User: The target is antibiotic biosynthesis monooxygenase from Actinomycetes: MTHAGLWTVLEHRVEGDDAQRALIDALAVVHERWLPRFPGYHSTQFLASPDGRRVLSIVRWTSEADLASFEASGDHQAVMADVEAALATVPGLLDANLSRFHPVRQVQALTDPTRP

The starting antibody Fv, numbered sequentially along each chain, is: VH: QVQLQQSDAELVKPGASVKISCKASGYNFTSFSMHWVKQKPEQGLEWIGYIYPLYDFIKYNEKFKGKATLTADKSSSTAYMQLNSLTSEDSAVYFCKMLVRHYWGQGTTLTVSS VL: DIVMTQSQKFMSTSLGNRVSVTCKASQNIGNYLAWFQQKPGQSPKTLIYSASSRYSGVPDRFTGSGSGTDFTLTINNVQSEDLAEYFCQQIFSLPLTFGGGTKLEIK

Computed backbone of the complex, before any changes:
Amino acid sequence: MTHAGLWTVLEHRVEGDDAQRALIDALAVVHERWLPRFPGYHSTQFLASPDGRRVLSIVRWTSEADLASFEASGDHQAVMADVEAALATVPGLLDANLSRFHPVRQVQALTDPTRP
Amino acid sequence: QVQLQQSDAELVKPGASVKISCKASGYNFTSFSMHWVKQKPEQGLEWIGYIYPLYDFIKYNEKFKGKATLTADKSSSTAYMQLNSLTSEDSAVYFCKMLVRHYWGQGTTLTVSS
Amino acid sequence: DIVMTQSQKFMSTSLGNRVSVTCKASQNIGNYLAWFQQKPGQSPKTLIYSASSRYSGVPDRFTGSGSGTDFTLTINNVQSEDLAEYFCQQIFSLPLTFGGGTKLEIK
């Protein structure tokens, strides 16, 4: 089975609601500044857990090869420096985990309620 | 609490190598980058580079490429910096630092003397 | 490389006075600047991050101000324990760089 894309899922644990909001805001600025210009980048979703203690940052890449090229580039170094600076402004950041996934299958809601 | 405990002072001869350790406690070691800083008397502070275990990523200041090698042992929560081909210009105090969490190690004094 | 300049290497003051330590960046770094205090024989301690945010446990007589290229650390009501060297550092881009330091002496 051939997989063209790759999703990165970064989970941060934080102390509470204020840190959760601050982290999302800080990372969103960095992602908006850099990522949309890179080949293979599709989107970033930031998810906040209802208990205020976790943030998921889901970055979707449509080409694993494009992600690899980005990670080997000088631009990636600049992006990571910006990420480090942003994280340094967030009090209450506790830890992080990184996971990688291939997108395989998607089920979508029906958009035409008149189907027989 | 977060603590960064560095290895003891070293007295070494020119041409040798040394490996300085920074043992982290009080947090998940892999979650954050570990930075290394050099301080010579009266010459201020220089950033050497960082290692980021979460991503298996290492960055060097171009000035220190070939001089310094950064590694980490996740099982012991310890970051290491090896300095090669030592000269008197390498005599300094070296710090490990968590940039994101704003913690500094206590420093390791390196004296290179013939 | 971004050059961080602390134009005064030494400053002298009296107990209770107000003193300001300046730091200038060679390009716009937004608020990505930290201030450190280092006493003789000790490691640096973070005083200020994000240009103006006081780190936990730092007395409120220490304040940071400025953005872009011009930054100031202000020490109000100087105490004897404030005898130290003060450094700025930019964390905007690699390589990370420090100012040359300002030694505060108390008459």
């Amino acid at each position: 089975m051939t997989h063209a894309g790759l999703w990165t899922v970064l989970e941060h644990r934080v102390e509470g609601d204020d840190a959760q909001r601050a982290l999302i805001d800080a990372l969103a600025v960095v992602h908006e500044r850099w990522l949309p210009r890179f080949p293979g980048y599709h989107s970033t979703q930031f998810l906040a857990s209802p208990d205020g203690r976790r943030v998921l940052s889901i970055v979707r890449w449509t080409s694993e090869a494009d992600l690899a090229s980005f990670e080997a580039s000088g631009d990636h170094q600049a992006v990571m420096a910006d990420v480090e600076a942003a994280l340094a402004t967030v009090p209450g950041l506790l830890d992080a985990n990184l996971s990688r996934f291939h997108p395989v299958r998607q089920v979508q809601a029906l958009t035409d309620p008149t189907r027989p | 609490q977060v603590q960064l405990q560095q290895s003891d002072a070293e007295l070494v001869k020119p041409g040798a190598s040394v490996k300085i350790s920074c043992k982290a406690s009080g947090y998940n070691f892999t979650s954050f980058s570990m930075h290394w800083v050099k301080q010579k008397p009266e010459q201020g502070l220089e950033w050497i580079g960082y290692i980021y275990p979460l991503y298996d990523f290492i960055k060097y200041n171009e000035k220190f490429k070939g001089k310094a090698t950064l590694t980490a042992d996740k099982s012991s929560s310890t970051a290491y910096m090896q300095l090669n081909s030592l000269t008197s210009e390498d005599s300094a105090v070296y710090f490990c630092k968590m940039l994101v969490r704003h913690y500094w190690g206590q420093g390791t004094t390196l004296t290179v003397s013939s | 490389d971004i050059v961080m300049t602390q134009s005064q290497k030494f400053m002298s003051t009296s107990l209770g006075n107000r003193v300001s330590v300046t730091c200038k960046a060679s390009q716009n770094i937004g608020n990505y600047l930290a201030w450190f205090q280092q006493k003789p024989g000790q490691s640096p301690k973070t005083l200020i991050y994000s240009a103006s945010s006081r780190y936990s446990g730092v007395p409120d007589r220490f304040t940071g101000s400025g953005s872009g290229t011009d930054f100031t650390l202000t020490i109000n009501n100087v105490q004897s324990e404030d005898l130290a060297e003060y450094f700025c550092q930019q964390i905007f881009s690699l390589p990370l760089t420090f100012g040359g330091g300002t030694k505060l002496e108390i008459k």

Reply: All structures and binding effects here are a prediction model's estimates, not measurements.

User: What does tyrosine in place of VL Phe92 do?

Reply: The mutant ranks about level with the parent sequence, which stays. Either ring only grazes target Ala81, so the added hydroxyl seems to have little to work with.

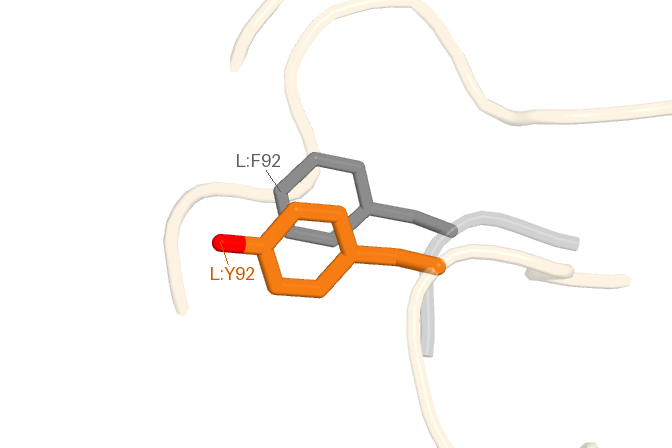
Tyrosine in place of VL Phe92, with old side chains gray, new ones orange and target residues blue, though none is near enough to appear here. Only one of the repeated predictions is pictured each time, with dashes for its possible hydrogen bonds; some don't hold up in repeat predictions, and the text doesn't count them.

User: And glycine in place of VH Phe57?

Reply: Computed binding hardly moves, and the mutation is not kept. The CDR-H2 ring rests on the target's helical His76 and Met80, while glycine makes no lasting contact. That packing appears dispensable.

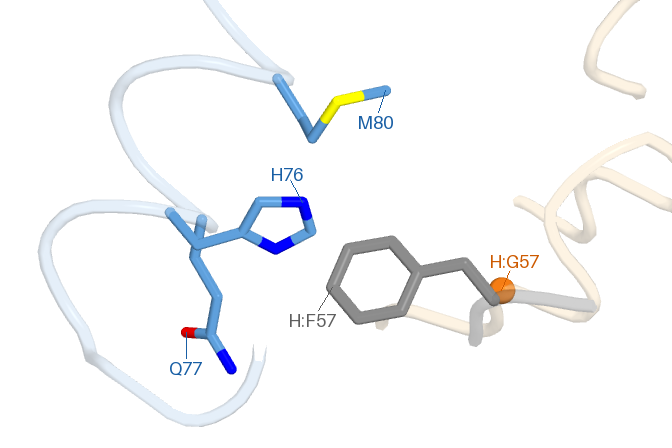
Glycine in place of VH Phe57, beside target His76, Gln77 and Met80.

User: What about lysine in place of both VH Ser31 and VL Tyr32?

Reply: This mutant scores far below the parent sequence. Ser31 sits against target Asp95 and Ala96, hydrogen-bonding to the latter's backbone, and Tyr32 covers target Ala85. With the lysines, the model cannot place the antibody reliably, and neither can be blamed alone.

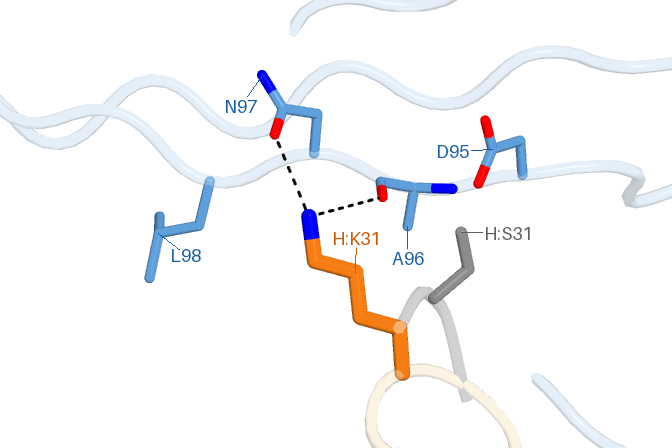
Lysine in place of VH Ser31, near target Asp95 through Leu98.

User: Tyrosine in place of VH Asn28?

Reply: It ranks lower. Tyrosine packs against target Asp95, which asparagine only brushes. VH Arg101 gains a hydrogen bond to the backbone of target Leu94, while VH Phe57 leaves target His76 and Met80. Since removing that ring is tolerated, these contacts do not readily explain the drop.

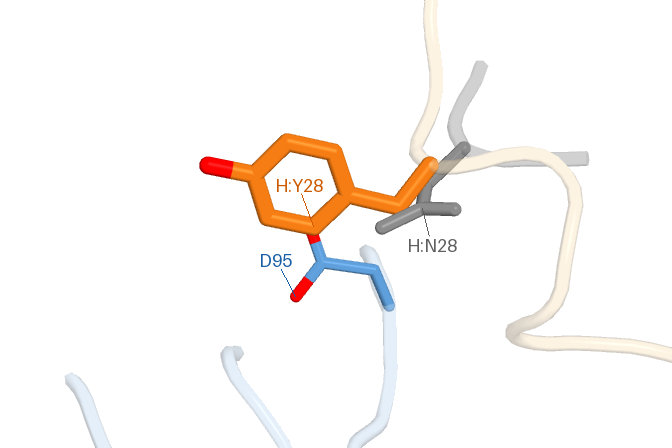
Tyrosine in place of VH Asn28, next to target Asp95.

User: How does proline in place of VH Tyr55 fare?

Reply: Computed binding goes down. Tyrosine lies against target Met80 and Leu98, whereas proline holds on to neither, and neighboring VH Leu54 loses target Ala96 through Leu98. Despite new hydrogen bonds elsewhere, uncovering this hydrophobic patch, perhaps by reshaping CDR-H2, is probably costly.

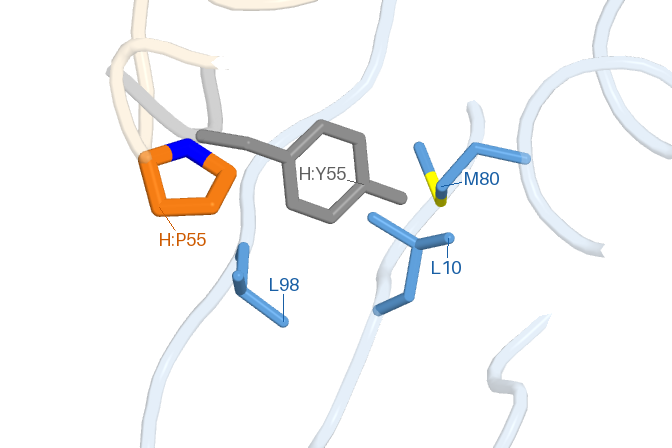
Proline in place of VH Tyr55, with target Leu10, Met80 and Leu98.

User: And arginine in place of VH Ser33?

Reply: It is inferior by the score. Serine hydrogen-bonds to target Glu84; arginine forms a salt bridge with it and bonds to the backbone of target Met80. However, VH Phe32 loses target Leu93 and Leu94. The long side chain may fit poorly despite its complementary charge.

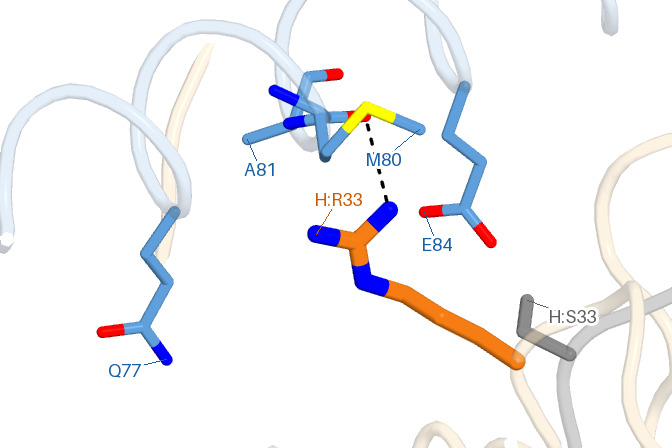
Arginine in place of VH Ser33, among target Gln77, Met80, Ala81 and Glu84.

User: What about aspartate in place of VH Ser33, with serine in place of VH Leu54?

Reply: The pair is predicted to diminish binding sharply, and no trustworthy arrangement emerges. Aspartate would put a negative charge beside target Glu84, and serine would give up leucine's packing on target Ala96 through Leu98. Either or both could be responsible.

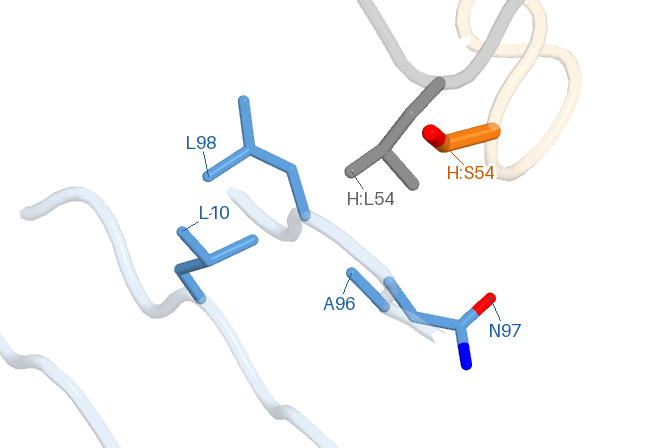
Serine in place of VH Leu54, near target Leu10 and Ala96 through Leu98.

User: Phenylalanine in place of VH Tyr55?

Reply: This mutant ranks higher and becomes the parent sequence. The ring keeps target Met80 and Leu98 and adds Leu10. Nearby, VH Lys59 gains a hydrogen bond to target Gln77, though VH Tyr52 loses Met80. Without its hydroxyl, the ring likely suits these nonpolar neighbors better.

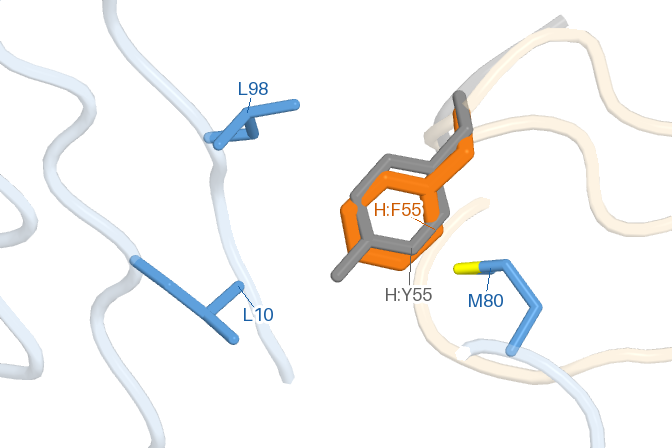
Phenylalanine in place of VH Tyr55, with target Leu10, Met80 and Leu98.

User: What does lysine in place of VH Thr30 do?

Reply: It scores about the same, so the parent sequence stands. Threonine has no consistent target contact, while lysine hydrogen-bonds to target Asn97. Competition from water may leave that bond worth little.

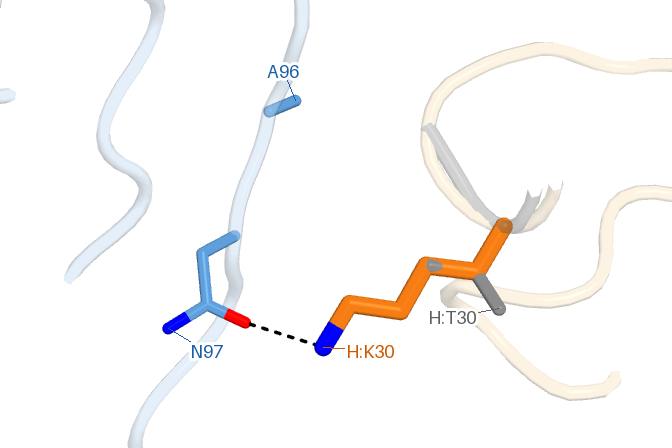
Lysine in place of VH Thr30, near target Ala96 and Asn97.

User: And asparagine in place of VH Ser33, with phenylalanine in place of VH His102?

Reply: Computed binding is essentially unchanged, and neither is kept. Asparagine preserves the hydrogen bond to target Glu84, and phenylalanine packs on target Ala88, which histidine just skims in this parent sequence. In CDR-H1, Asn28 gains bonds to the target while Ser31 and Phe32 lose contacts, possibly an even trade.

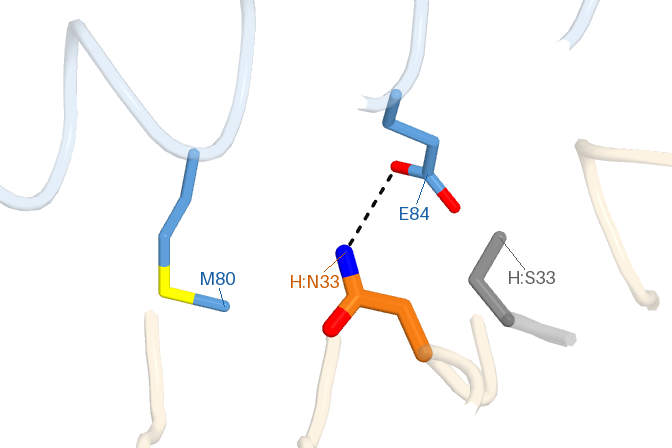
Asparagine in place of VH Ser33, beside target Met80 and Glu84.

User: Aspartate in place of VH Tyr50?

Reply: The mutant roughly ties with the parent sequence, which remains. Tyrosine only grazes target Met80, Ala81 and Glu84, and aspartate makes no stable contact, so there is apparently little to lose.

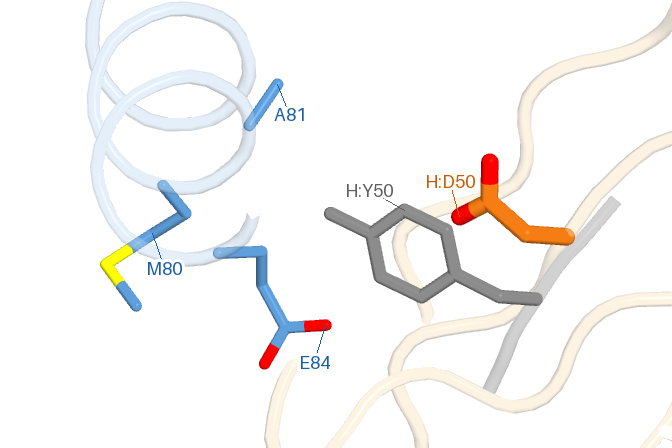
Aspartate in place of VH Tyr50, near target Met80, Ala81 and Glu84.

User: How about tyrosine in place of VH Phe32?

Reply: It ranks about equal and is not adopted. The ring's contacts shift from target Leu93, Leu94 and Asp95 to Asp95 and Ala96. Target Glu84 loses its hydrogen bond with VH His35 but gains one with the VH Ser33 backbone. Either aromatic seems acceptable.

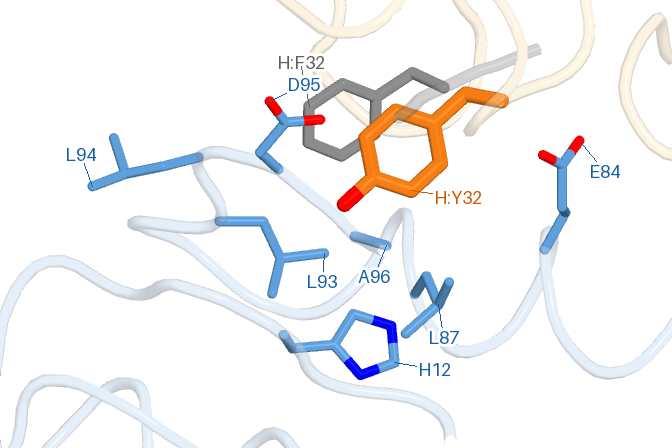
Tyrosine in place of VH Phe32, with target residues including Glu84 and Leu93 through Ala96.

User: Glycine in place of VH Ser33?

Reply: Predicted binding holds steady, as does the parent sequence. Glycine gives up serine's hydrogen bond and scarcely reaches target Glu84. With asparagine tolerated and arginine disfavored, being compact and neutral may matter more than that bond.

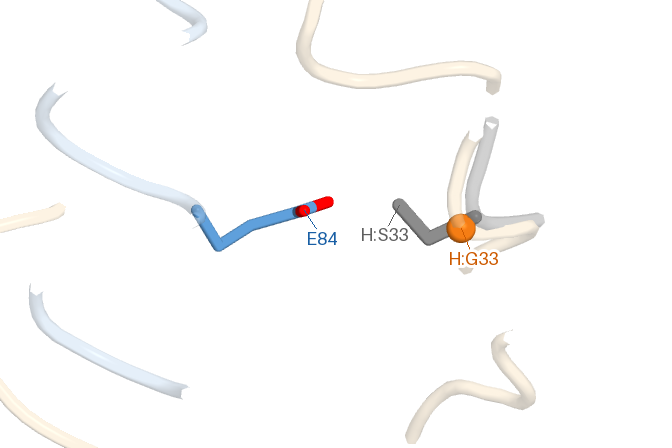
Glycine in place of VH Ser33, opposite target Glu84.

User: What if lysine in place of VH Thr30 is combined with tyrosine in place of VL Phe92?

Reply: Together they score level with the parent sequence and are not kept. Lysine again bonds to target Asn97, while either VL ring merely brushes target Asp82.

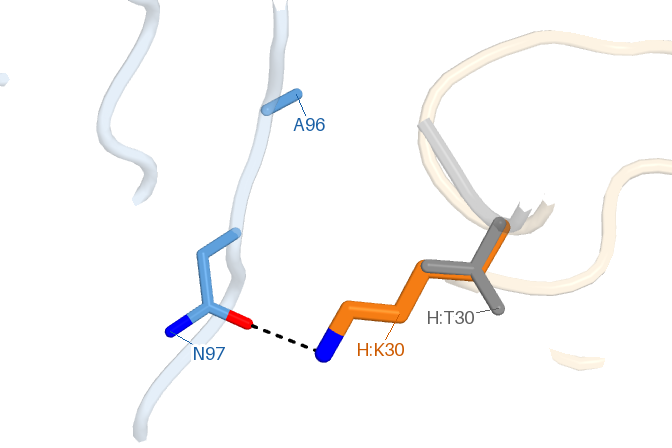
Lysine in place of VH Thr30, alongside target Ala96 and Asn97.

User: And leucine in place of both VH Ser31 and VH Phe57?

Reply: This mutant is superior by the score and becomes the parent sequence. Leu31 trades serine's backbone bond to target Ala96 for packing along Ala96, Asn97 and Leu98. Leu57 keeps target Gln77 and Met80 but releases His76. VH Asn28 now hydrogen-bonds to target Asp95 and Ala96, while VH Phe32 slides from target Leu93 and Leu94 toward Ala96. Better nonpolar coverage of the strand may help, but neither leucine is tested alone.

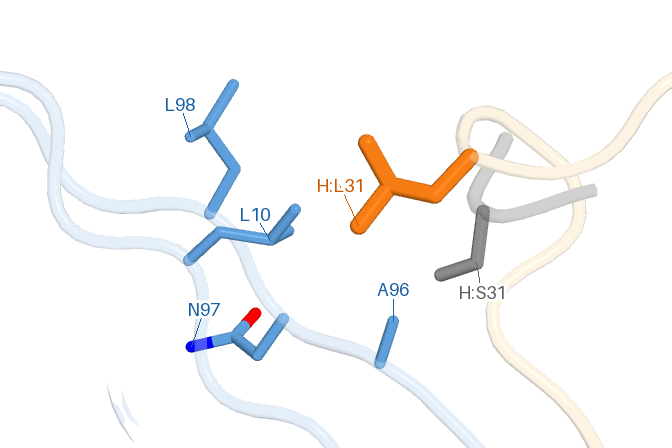
Leucine in place of VH Ser31, with the old binder overlaid on the new pose, near target Leu10 and Ala96 through Leu98.

User: What about asparagine in place of VH Val100, with aspartate in place of VL Tyr49?

Reply: Computed binding falls, and the antibody docks differently. Valine in CDR-H3 packs on target Glu84 and Leu87, whereas asparagine only skims target Arg13, Asp95 and Asn97. Framework Tyr49 covers target Thr89 and Pro91, but aspartate finds no lasting partner. Losing this packing may unseat the antibody, though each mutation's share is unknown.

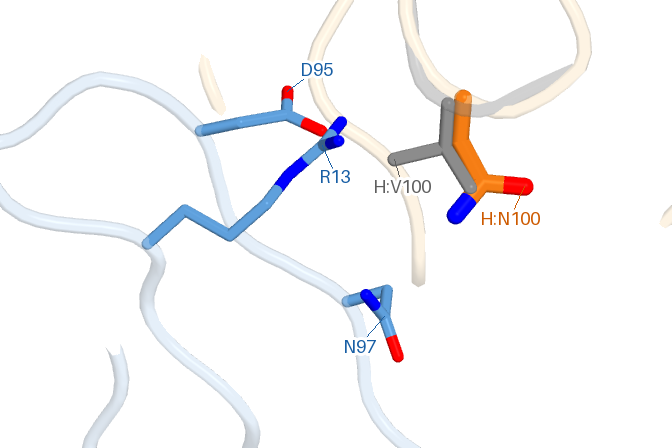
Asparagine in place of VH Val100, with the old binder overlaid on the new pose, near target Arg13, Asp95 and Asn97.

User: Which design is best overall?

Reply: The one carrying VH Leu31, Phe55 and Leu57 ranks far above the start, with a confidently predicted interface: VH: QVQLQQSDAELVKPGASVKISCKASGYNFTLFSMHWVKQKPEQGLEWIGYIYPLFDLIKYNEKFKGKATLTADKSSSTAYMQLNSLTSEDSAVYFCKMLVRHYWGQGTTLTVSS VL: DIVMTQSQKFMSTSLGNRVSVTCKASQNIGNYLAWFQQKPGQSPKTLIYSASSRYSGVPDRFTGSGSGTDFTLTINNVQSEDLAEYFCQQIFSLPLTFGGGTKLEIK

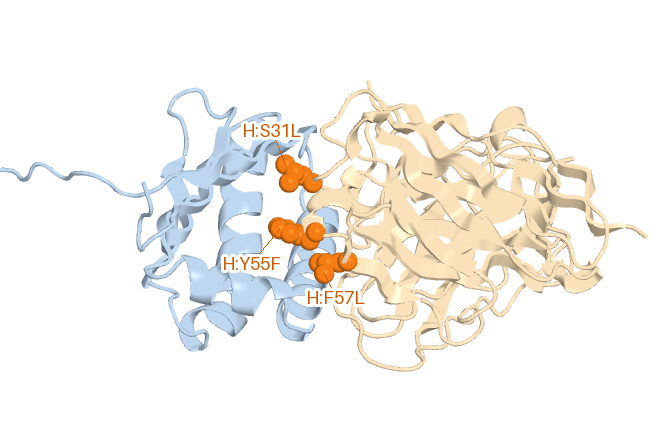
The final complex, with the target pale blue, the binder pale orange and side chains differing from the start as orange spheres.

User: What does this target want from a binder?

Reply: The predictions favor nonpolar coverage of the target's Ala96–Leu98 strand and the helical surface around Met80. That means leucines at VH 31 and 57, supported as a pair, and phenylalanine at VH 55, which ends up against target His76. VH Asn28 and Arg101 supply hydrogen bonds along target Leu93–Ala96, with an aromatic at VH 32 alongside. Opposite target Glu84, VH 33 is best kept compact and neutral. VH Val100 and VL Tyr32 and Tyr49 cover the stretch from target Glu84 to Pro91 and look worth retaining.

The predictions disfavor tyrosine at VH 28, arginine at VH 33 and proline at VH 55. Paired mutations also caution against putting polar or charged side chains at packing positions such as VH 54 and 100 or VL 32 and 49. The substitutions tried at VH 30, VH 50 and VL 92 make little predicted difference.